The target is a YdbL family protein from Desulfosarcina.

Target sequence: MKRLSWKKWLFPVMAGIVLFAGPAFSQSIQERMQGRLPVIIKLKADGIVGETSQGFLAFVGSEKREASVVDAENNDRRQVYEAIAKKENTTSEQVGQRRALQVSQRAKPGEWLQDPSGKWYRK

Starting binder sequence: QLSIYESFIKTTKEVYEELMKKAKNGKGKKKVKKELKRDLRVLIALLKFFIGEDDEETKKAVRYARKILA

Structure prediction before any mutation:
């Protein structure tokens, strides 16, 4: 079965034109994020990580599988949120919160999310 | 029929419209409208980065948001 929703989300970004005149980091970051995507998809499906209300990955329980991948993803996300916040004259926290809402709209049933108070729930 | 990202933008607009109704004066309403426009630009930037500018869902959402930003 060809379920390309995850690849669809990042694949065009890797092939896309940098027409927003973004800094070169956006292409490098996007390539790193694409490379991590299969690992993150499995971690989410296995219930190891979830999406926080602040737009980051976090471990839901005690199993810290692939912690270096999770940390690298969060570092890249922080850089993206900071860049957008600077451009739009707002805070990286606000940008991350908006990303968390977007992710929650597309999360698969059973994936871990956080409500605004920080409480974990399944989609 | 609206996509998920278009529906999210519509809901955002509706929230800010309620805030504009509660604003006490024209300066308050103008401030709320400025915040709506900033919020929509942030949402668009996130879609362009994480989903991609050439993705059909991104393009639909951008077109929808532009109607609000006009």
């Amino acid at each position: 079965m060809k379920r390309l929703s995850w690849k669809k989300w990042l694949f065009p970004v890797m092939a896309g034109i940098v027409l927003f005149a973004g800094p070169a980091f956006s292409q490098s970051i996007q390539e790193r994020m694409q490379g991590r995507l299969p690992v993150i998809i499995k971690l989410k499906a296995d219930g190891i990580v979830g999406e926080t209300s602040q737009g980051f990955l976090a471990f839901v329980g005690s199993e810290k599988r692939e912690a270096s991948v999770v940390d690298a993803e969060n570092n890249d996300r922080r850089q993206v949120y900071e860049a957008i916040a600077k451009k739009e004259n707002t805070t990286s926290e606000q940008v991350g919160q908006r990303r968390a809402l977007q992710v929650s709209q597309r999360a698969k049933p059973g994936e871990w999310l956080q409500d605004p108070s920080g409480k974990w729930y399944r989609k | 029929q609206l996509s998920i990202y278009e529906s999210f933008i519509k809901t955002t607009k509706e929230v800010y419209e309620e805030l504009m109704k509660k604003a006490k004066n024209g300066k308050g309403k103008k401030k709320v409208k400025k915040e709506l426009k900033r919020d929509l630009r942030v949402l668009i930037a996130l879609l362009k980065f994480f989903i991609g500018e050439d993705d059909e869902e991104t393009k639909k959402a951008v077109r929808y948001a532009r109607k609000i930003l006009a």

All structures and binding outcomes described here were predicted by computer, and none was measured.

The first design carried F50Q, in the binder's second helix, where F50 had nestled among the target's M33, V80, Y81 and R99. Predicted binding was much weaker. Q50 made only a hydrogen bond to R99, the binder shifted, and its L43, L46 and L47 all left the target's Q102. A polar amide was probably a poor replacement for a ring in this largely hydrophobic patch.

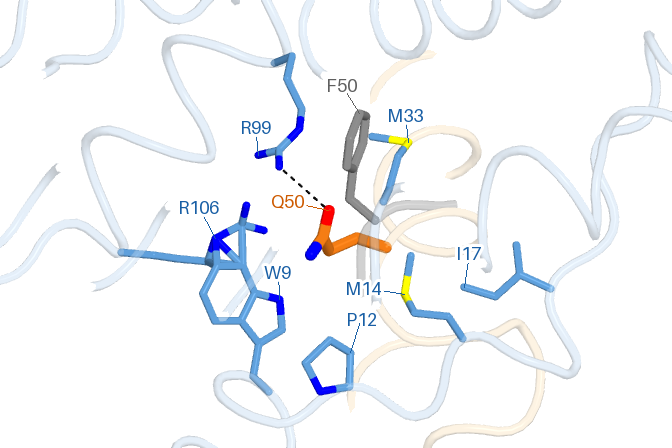
F50Q near the target's M33 and R99, with the old side chain in gray, the new one in orange and target residues in blue. Throughout, dashed lines are the polar contacts of just the one model drawn; the discussion ignores those that don't recur across predictions.

L46M altered the same helix at a leucine surrounded by the target's Y81, I84, V95, R98, R99 and Q102. This design underperformed badly in silico. No reliable binding pose emerged, so the methionine's contacts were unknown. The site may need leucine's compact, branched shape more than hydrophobicity alone.

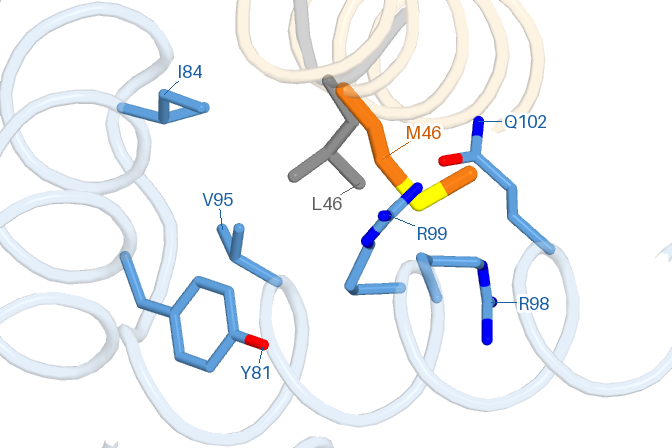
L46M, laid onto the earlier design's pose, among the target's Y81, I84, V95, R98, R99 and Q102.

Y16W+F50Y+E53I combined three substitutions. In the first helix, Y16 had grazed the target's R98; F50 had filled its hydrophobic patch; and E53, in a loop, had no steady partner. Predicted affinity fell. The binder took a different pose, with W16 brushing the target's W6 and I53 lying against Q30, M33 and Q34. Y50 kept M33 and R99 but lost V80 and Y81. Its hydroxyl may have been unwelcome, though no substitution could be blamed individually.

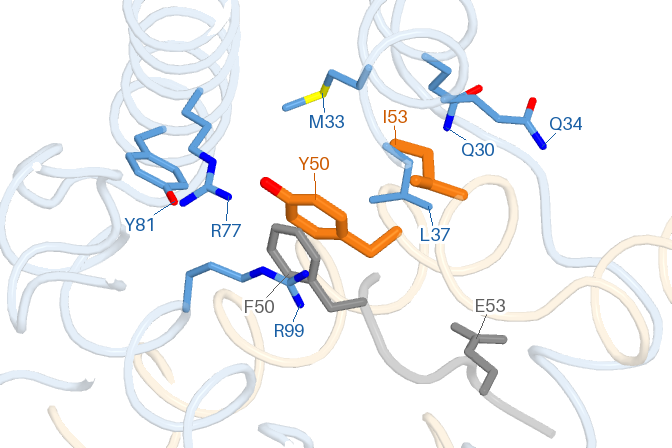
F50Y and E53I with the target's Q30, M33, Q34, Y81 and R99.

L43T replaced a second-helix leucine that had rested against the target's R98 and Q102, with a backbone hydrogen bond to the latter. Predicted binding improved, and this design became the running best. T43 hydrogen-bonded to R98, as did the binder's T12, while F8 also settled against that arginine and L46 lost touch with Q102. The smaller, polar side chain probably gave R98 both room and a partner.

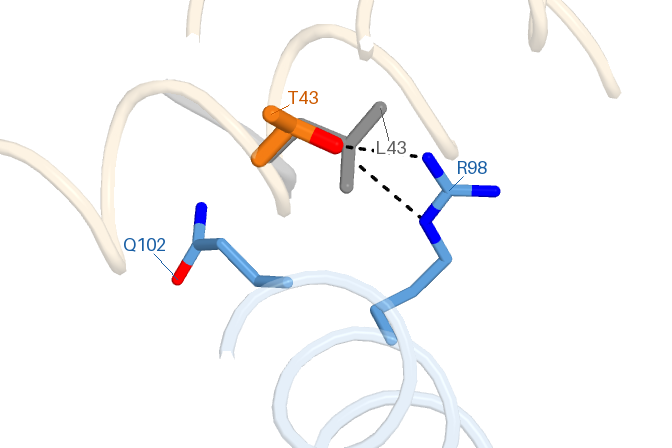
L43T beside the target's R98 and Q102.

On this background, F50M exchanged the ring that touched the target's M33, V80, Y81 and R99 for a flexible hydrophobic chain. The substitution was predicted to weaken binding. M50 no longer reached Y81, and the neighbouring F49 lost the target's M33. Methionine apparently filled the patch less well than a broad, flat ring.

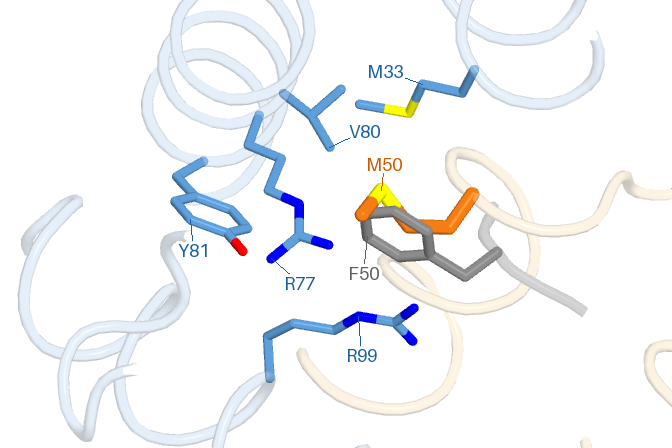
F50M with the target's M33, R77, V80, Y81 and R99.

T12V removed the hydroxyl from a first-helix threonine that lay against the target's R98 and hydrogen-bonded to it. Predicted binding was reduced. V12 scarcely met R98, the hydrogen bond from T43 vanished too, and the binder's D39 no longer nestled against the arginine. Because valine and threonine are similar in shape, the hydroxyl probably helped organize a network around R98.

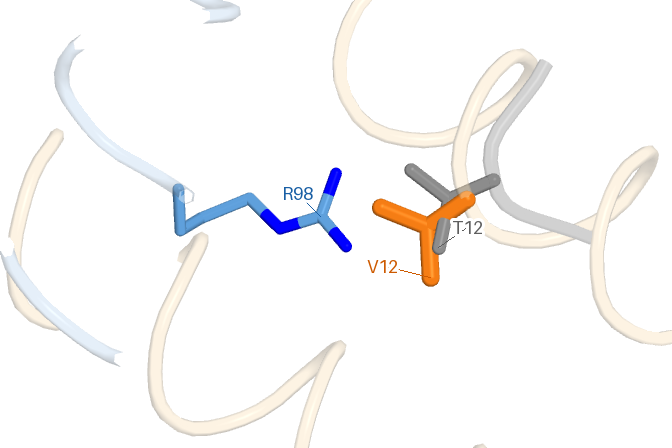
T12V beside the target's R98, with the old binder laid onto the new pose.

Y5F also removed a hydroxyl, from a first-helix tyrosine that both leaned on the target's R106 and hydrogen-bonded to it. Predicted affinity stayed about level, and Y5 was retained. F5 still lay against R106, suggesting that this hydrogen bond added little to the ring's contact.

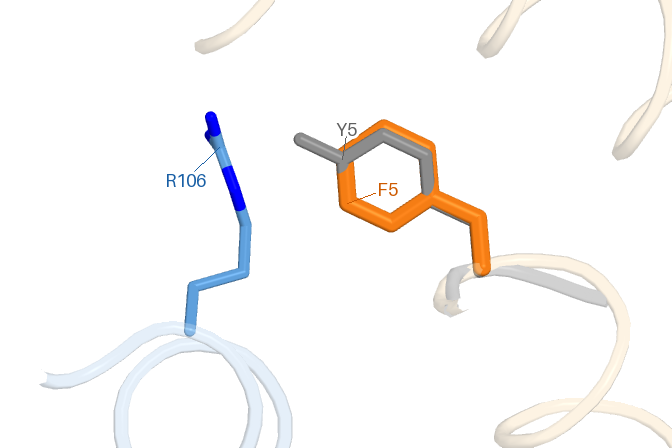
Y5F beside the target's R106.

L47Y enlarged a second-helix residue that had sat against the target's Q102. Predicted affinity dropped sharply. Y47 made only glancing contact with Q102, although the binder's I51 now touched R106. The long ring may not have fitted the space leucine occupied, but the contacts did not fully explain so large a loss.

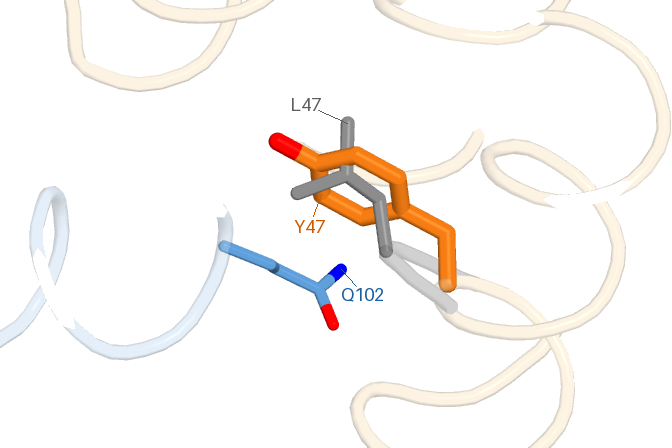
L47Y beside the target's Q102.

S3T+I4V+S7G changed the binder's N-terminal end. I4 had touched the target's Q105 and R106, whereas S3 and S7 had no lasting contacts. The design outperformed the running best in silico and replaced it, so all three substitutions were carried forward with L43T. V4 kept the same partners, T3 and G7 gained none, and Y5 lost its hydrogen bond to R106. These contacts did not account for the gain, and no single substitution could be credited.

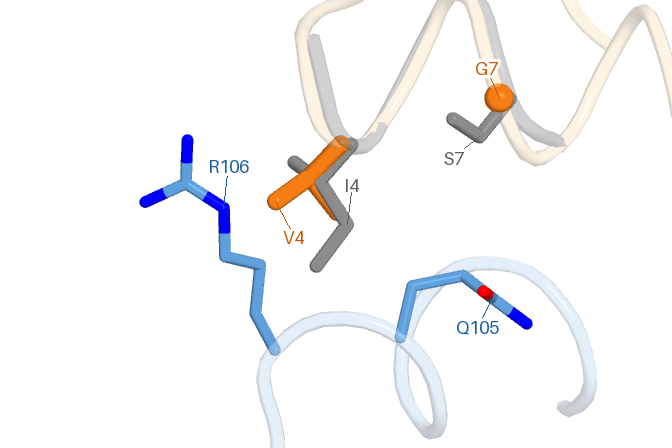
I4V and S7G with the target's Q105 and R106.

F49T shrank a second-helix residue that had spread across the target's I29, Q30, M33 and V80, with a backbone hydrogen bond to Q30. Predicted binding was essentially unchanged, and F49 stayed. T49 preserved that bond and the contact with V80, while F50 picked up the target's R77. Despite its many contacts, this ring seemed far more dispensable than its neighbour's.

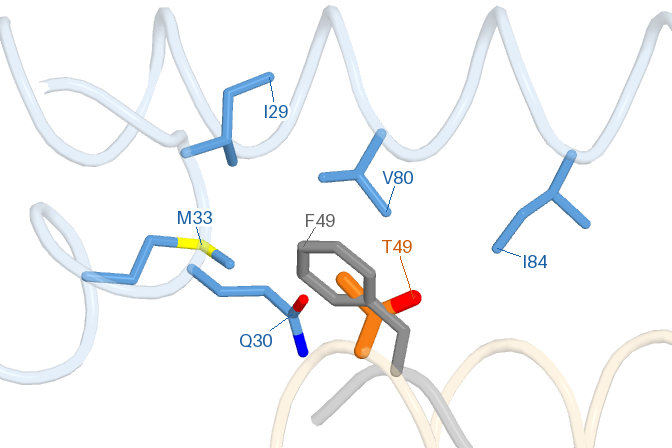
F49T with the target's I29, Q30, M33, V80 and I84.

T43L restored the original leucine in place of the threonine, which hydrogen-bonded to the target's R98 and, through a backbone bond, to Q102. Predicted binding was weaker than for the running best. L43 touched both residues and kept the backbone bond, but R98 lost its hydrogen bonds to positions 43 and 12 and its contact with F8. This mirrored the earlier gain and supported the proposed network.

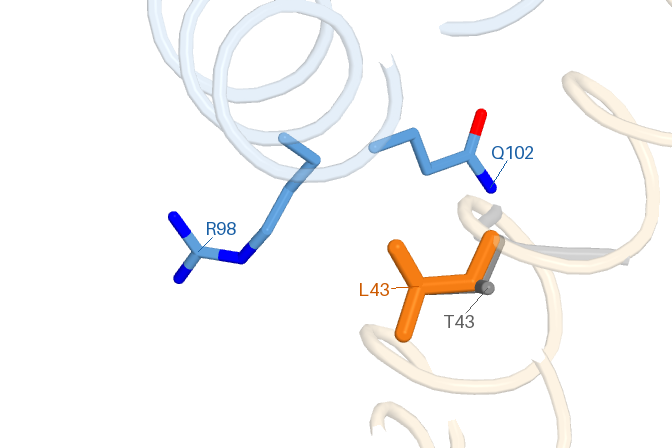
T43L beside the target's R98 and Q102, with the old binder laid onto the new pose.

V4F+V42I+T43L paired that reversion with two larger side chains. V4 had touched the target's Q105 and R106, V42 had sat among E88, V95 and R98, and T43 had bonded to R98 and Q102. The combination was predicted to weaken binding greatly. F4 kept its partners and I42 added I84, but L43 touched only Q102, and the binder's F8 lost R98 and L101. Since the fall exceeded that for T43L alone, added bulk at position 4 or 42 probably contributed.

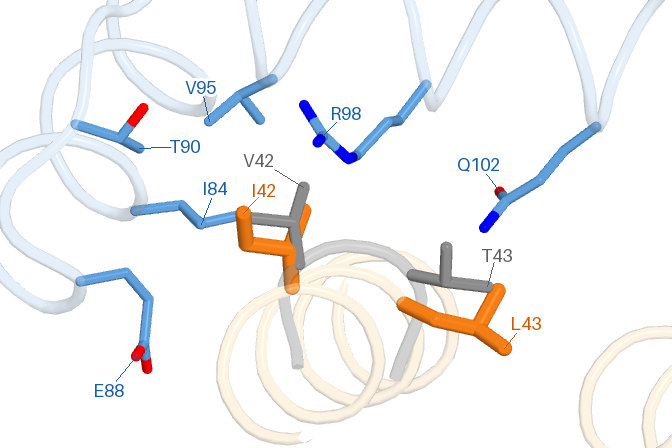
V42I and T43L with the target's I84, E88, V95, R98 and Q102.

D39E lengthened a second-helix aspartate that lay against the target's R98 and formed a salt bridge with it. In silico it performed much like the running best, which kept D39. E39 maintained the bridge without the close packing, so the charge likely mattered more than the length.

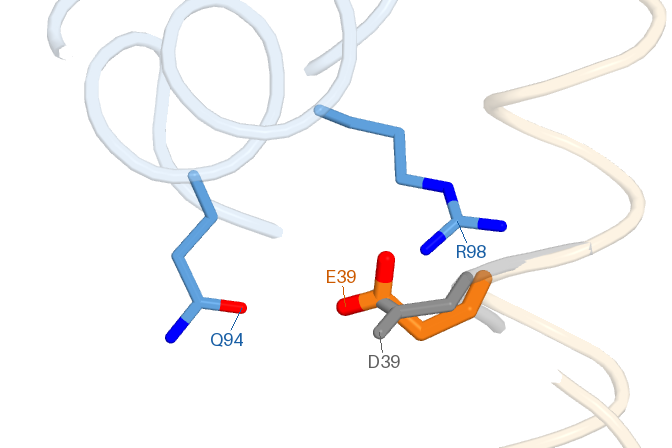
D39E with the target's Q94 and R98.

E14I+K29P+T43L changed E14 in the first helix and K29 in the second, neither in steady contact with the target, along with T43, the partner of R98 and Q102. Predicted binding showed no clear change, and none of these substitutions was kept. The pose shifted: I14 reached the target's L101, and the binder's Q1 and L2 engaged R106 as Y5 left it. L43 touched R98 and Q102, while P29 stayed clear of the target. The new contacts may have offset the loss of threonine.

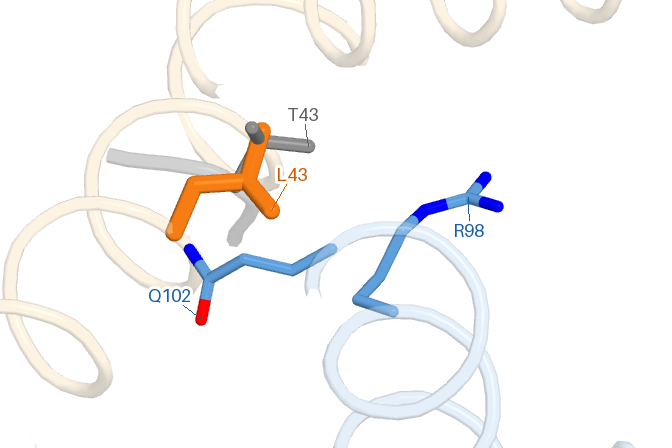
T43L beside the target's R98 and Q102.

E57K reversed the charge of a third-helix glutamate that formed a salt bridge with the target's R106. The design underperformed in silico. K57 found no steady partner, and elsewhere the binder's Y5 and T43 lost their links to Q102 while F50 lost Y81. Replacing attraction to the arginine with likely repulsion may have loosened the wider interface.

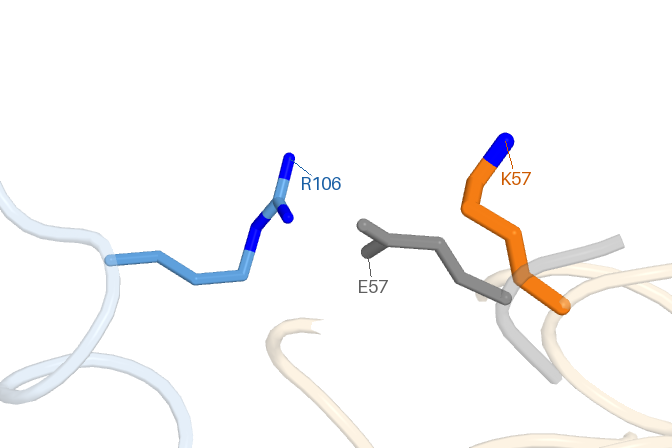
E57K near the target's R106.

L46I+F49W+F50H altered the hydrophobic face of the second helix. L46 had touched the target's Y81, I84, V95, R98 and R99; F49 had covered I29, Q30, M33 and V80; and F50 had met M33, V80, Y81 and R99. Predicted affinity fell steeply. I46 traded Y81 and I84 for Q102, W49 traded Q30 and M33 for I84, and H50 lost V80 and Y81 while gaining a backbone hydrogen bond to Q34. The effects could not be separated, though positions 46 and 50 had each been sensitive on their own.

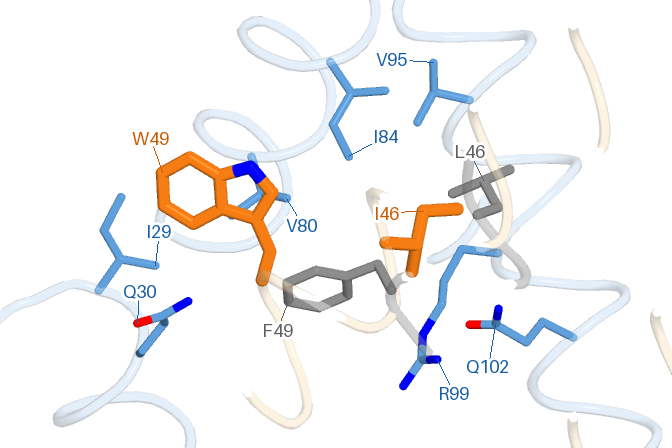
L46I and F49W with the target's I29, Q30, V80, I84, V95, R99 and Q102.

The best design overall carried S3T+I4V+S7G+L43T. Its interface was modelled with confidence, and its predicted binding was far stronger than that of the starting binder.

Final binder sequence: QLTVYEGFIKTTKEVYEELMKKAKNGKGKKKVKKELKRDLRVTIALLKFFIGEDDEETKKAVRYARKILA

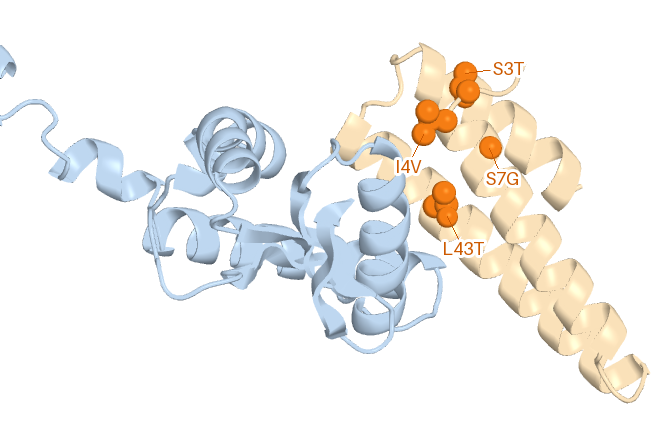
The final complex, with the target in pale blue, the binder in pale orange and side chains that differ from the start as orange spheres.

The predictions favored a closely fitted hydrophobic centre on the binder's second helix: leucine at 46 against the target's Y81, I84 and V95, phenylalanine at 50 against M33, V80 and Y81, and leucine at 47 beside Q102. Position 49 was more forgiving and accepted threonine.

Around the target's R98, they favored small hydroxyl-bearing side chains at binder positions 12 and 43, with either acid at 39 and F8 lying alongside. Near R106, they favored glutamate at 57 and the T3, V4 and G7 combination, and accepted either aromatic residue tried at 5. The binder's R38 and R41 also bonded to the target's N89 and E88, respectively, but were never varied.

The changes to avoid, according to these predictions, were polar or flexible replacements at 50, methionine at 46, a bulky ring at 47, loss of either threonine hydroxyl near R98, a positive charge at 57 and, less certainly, extra bulk at 4 or 42.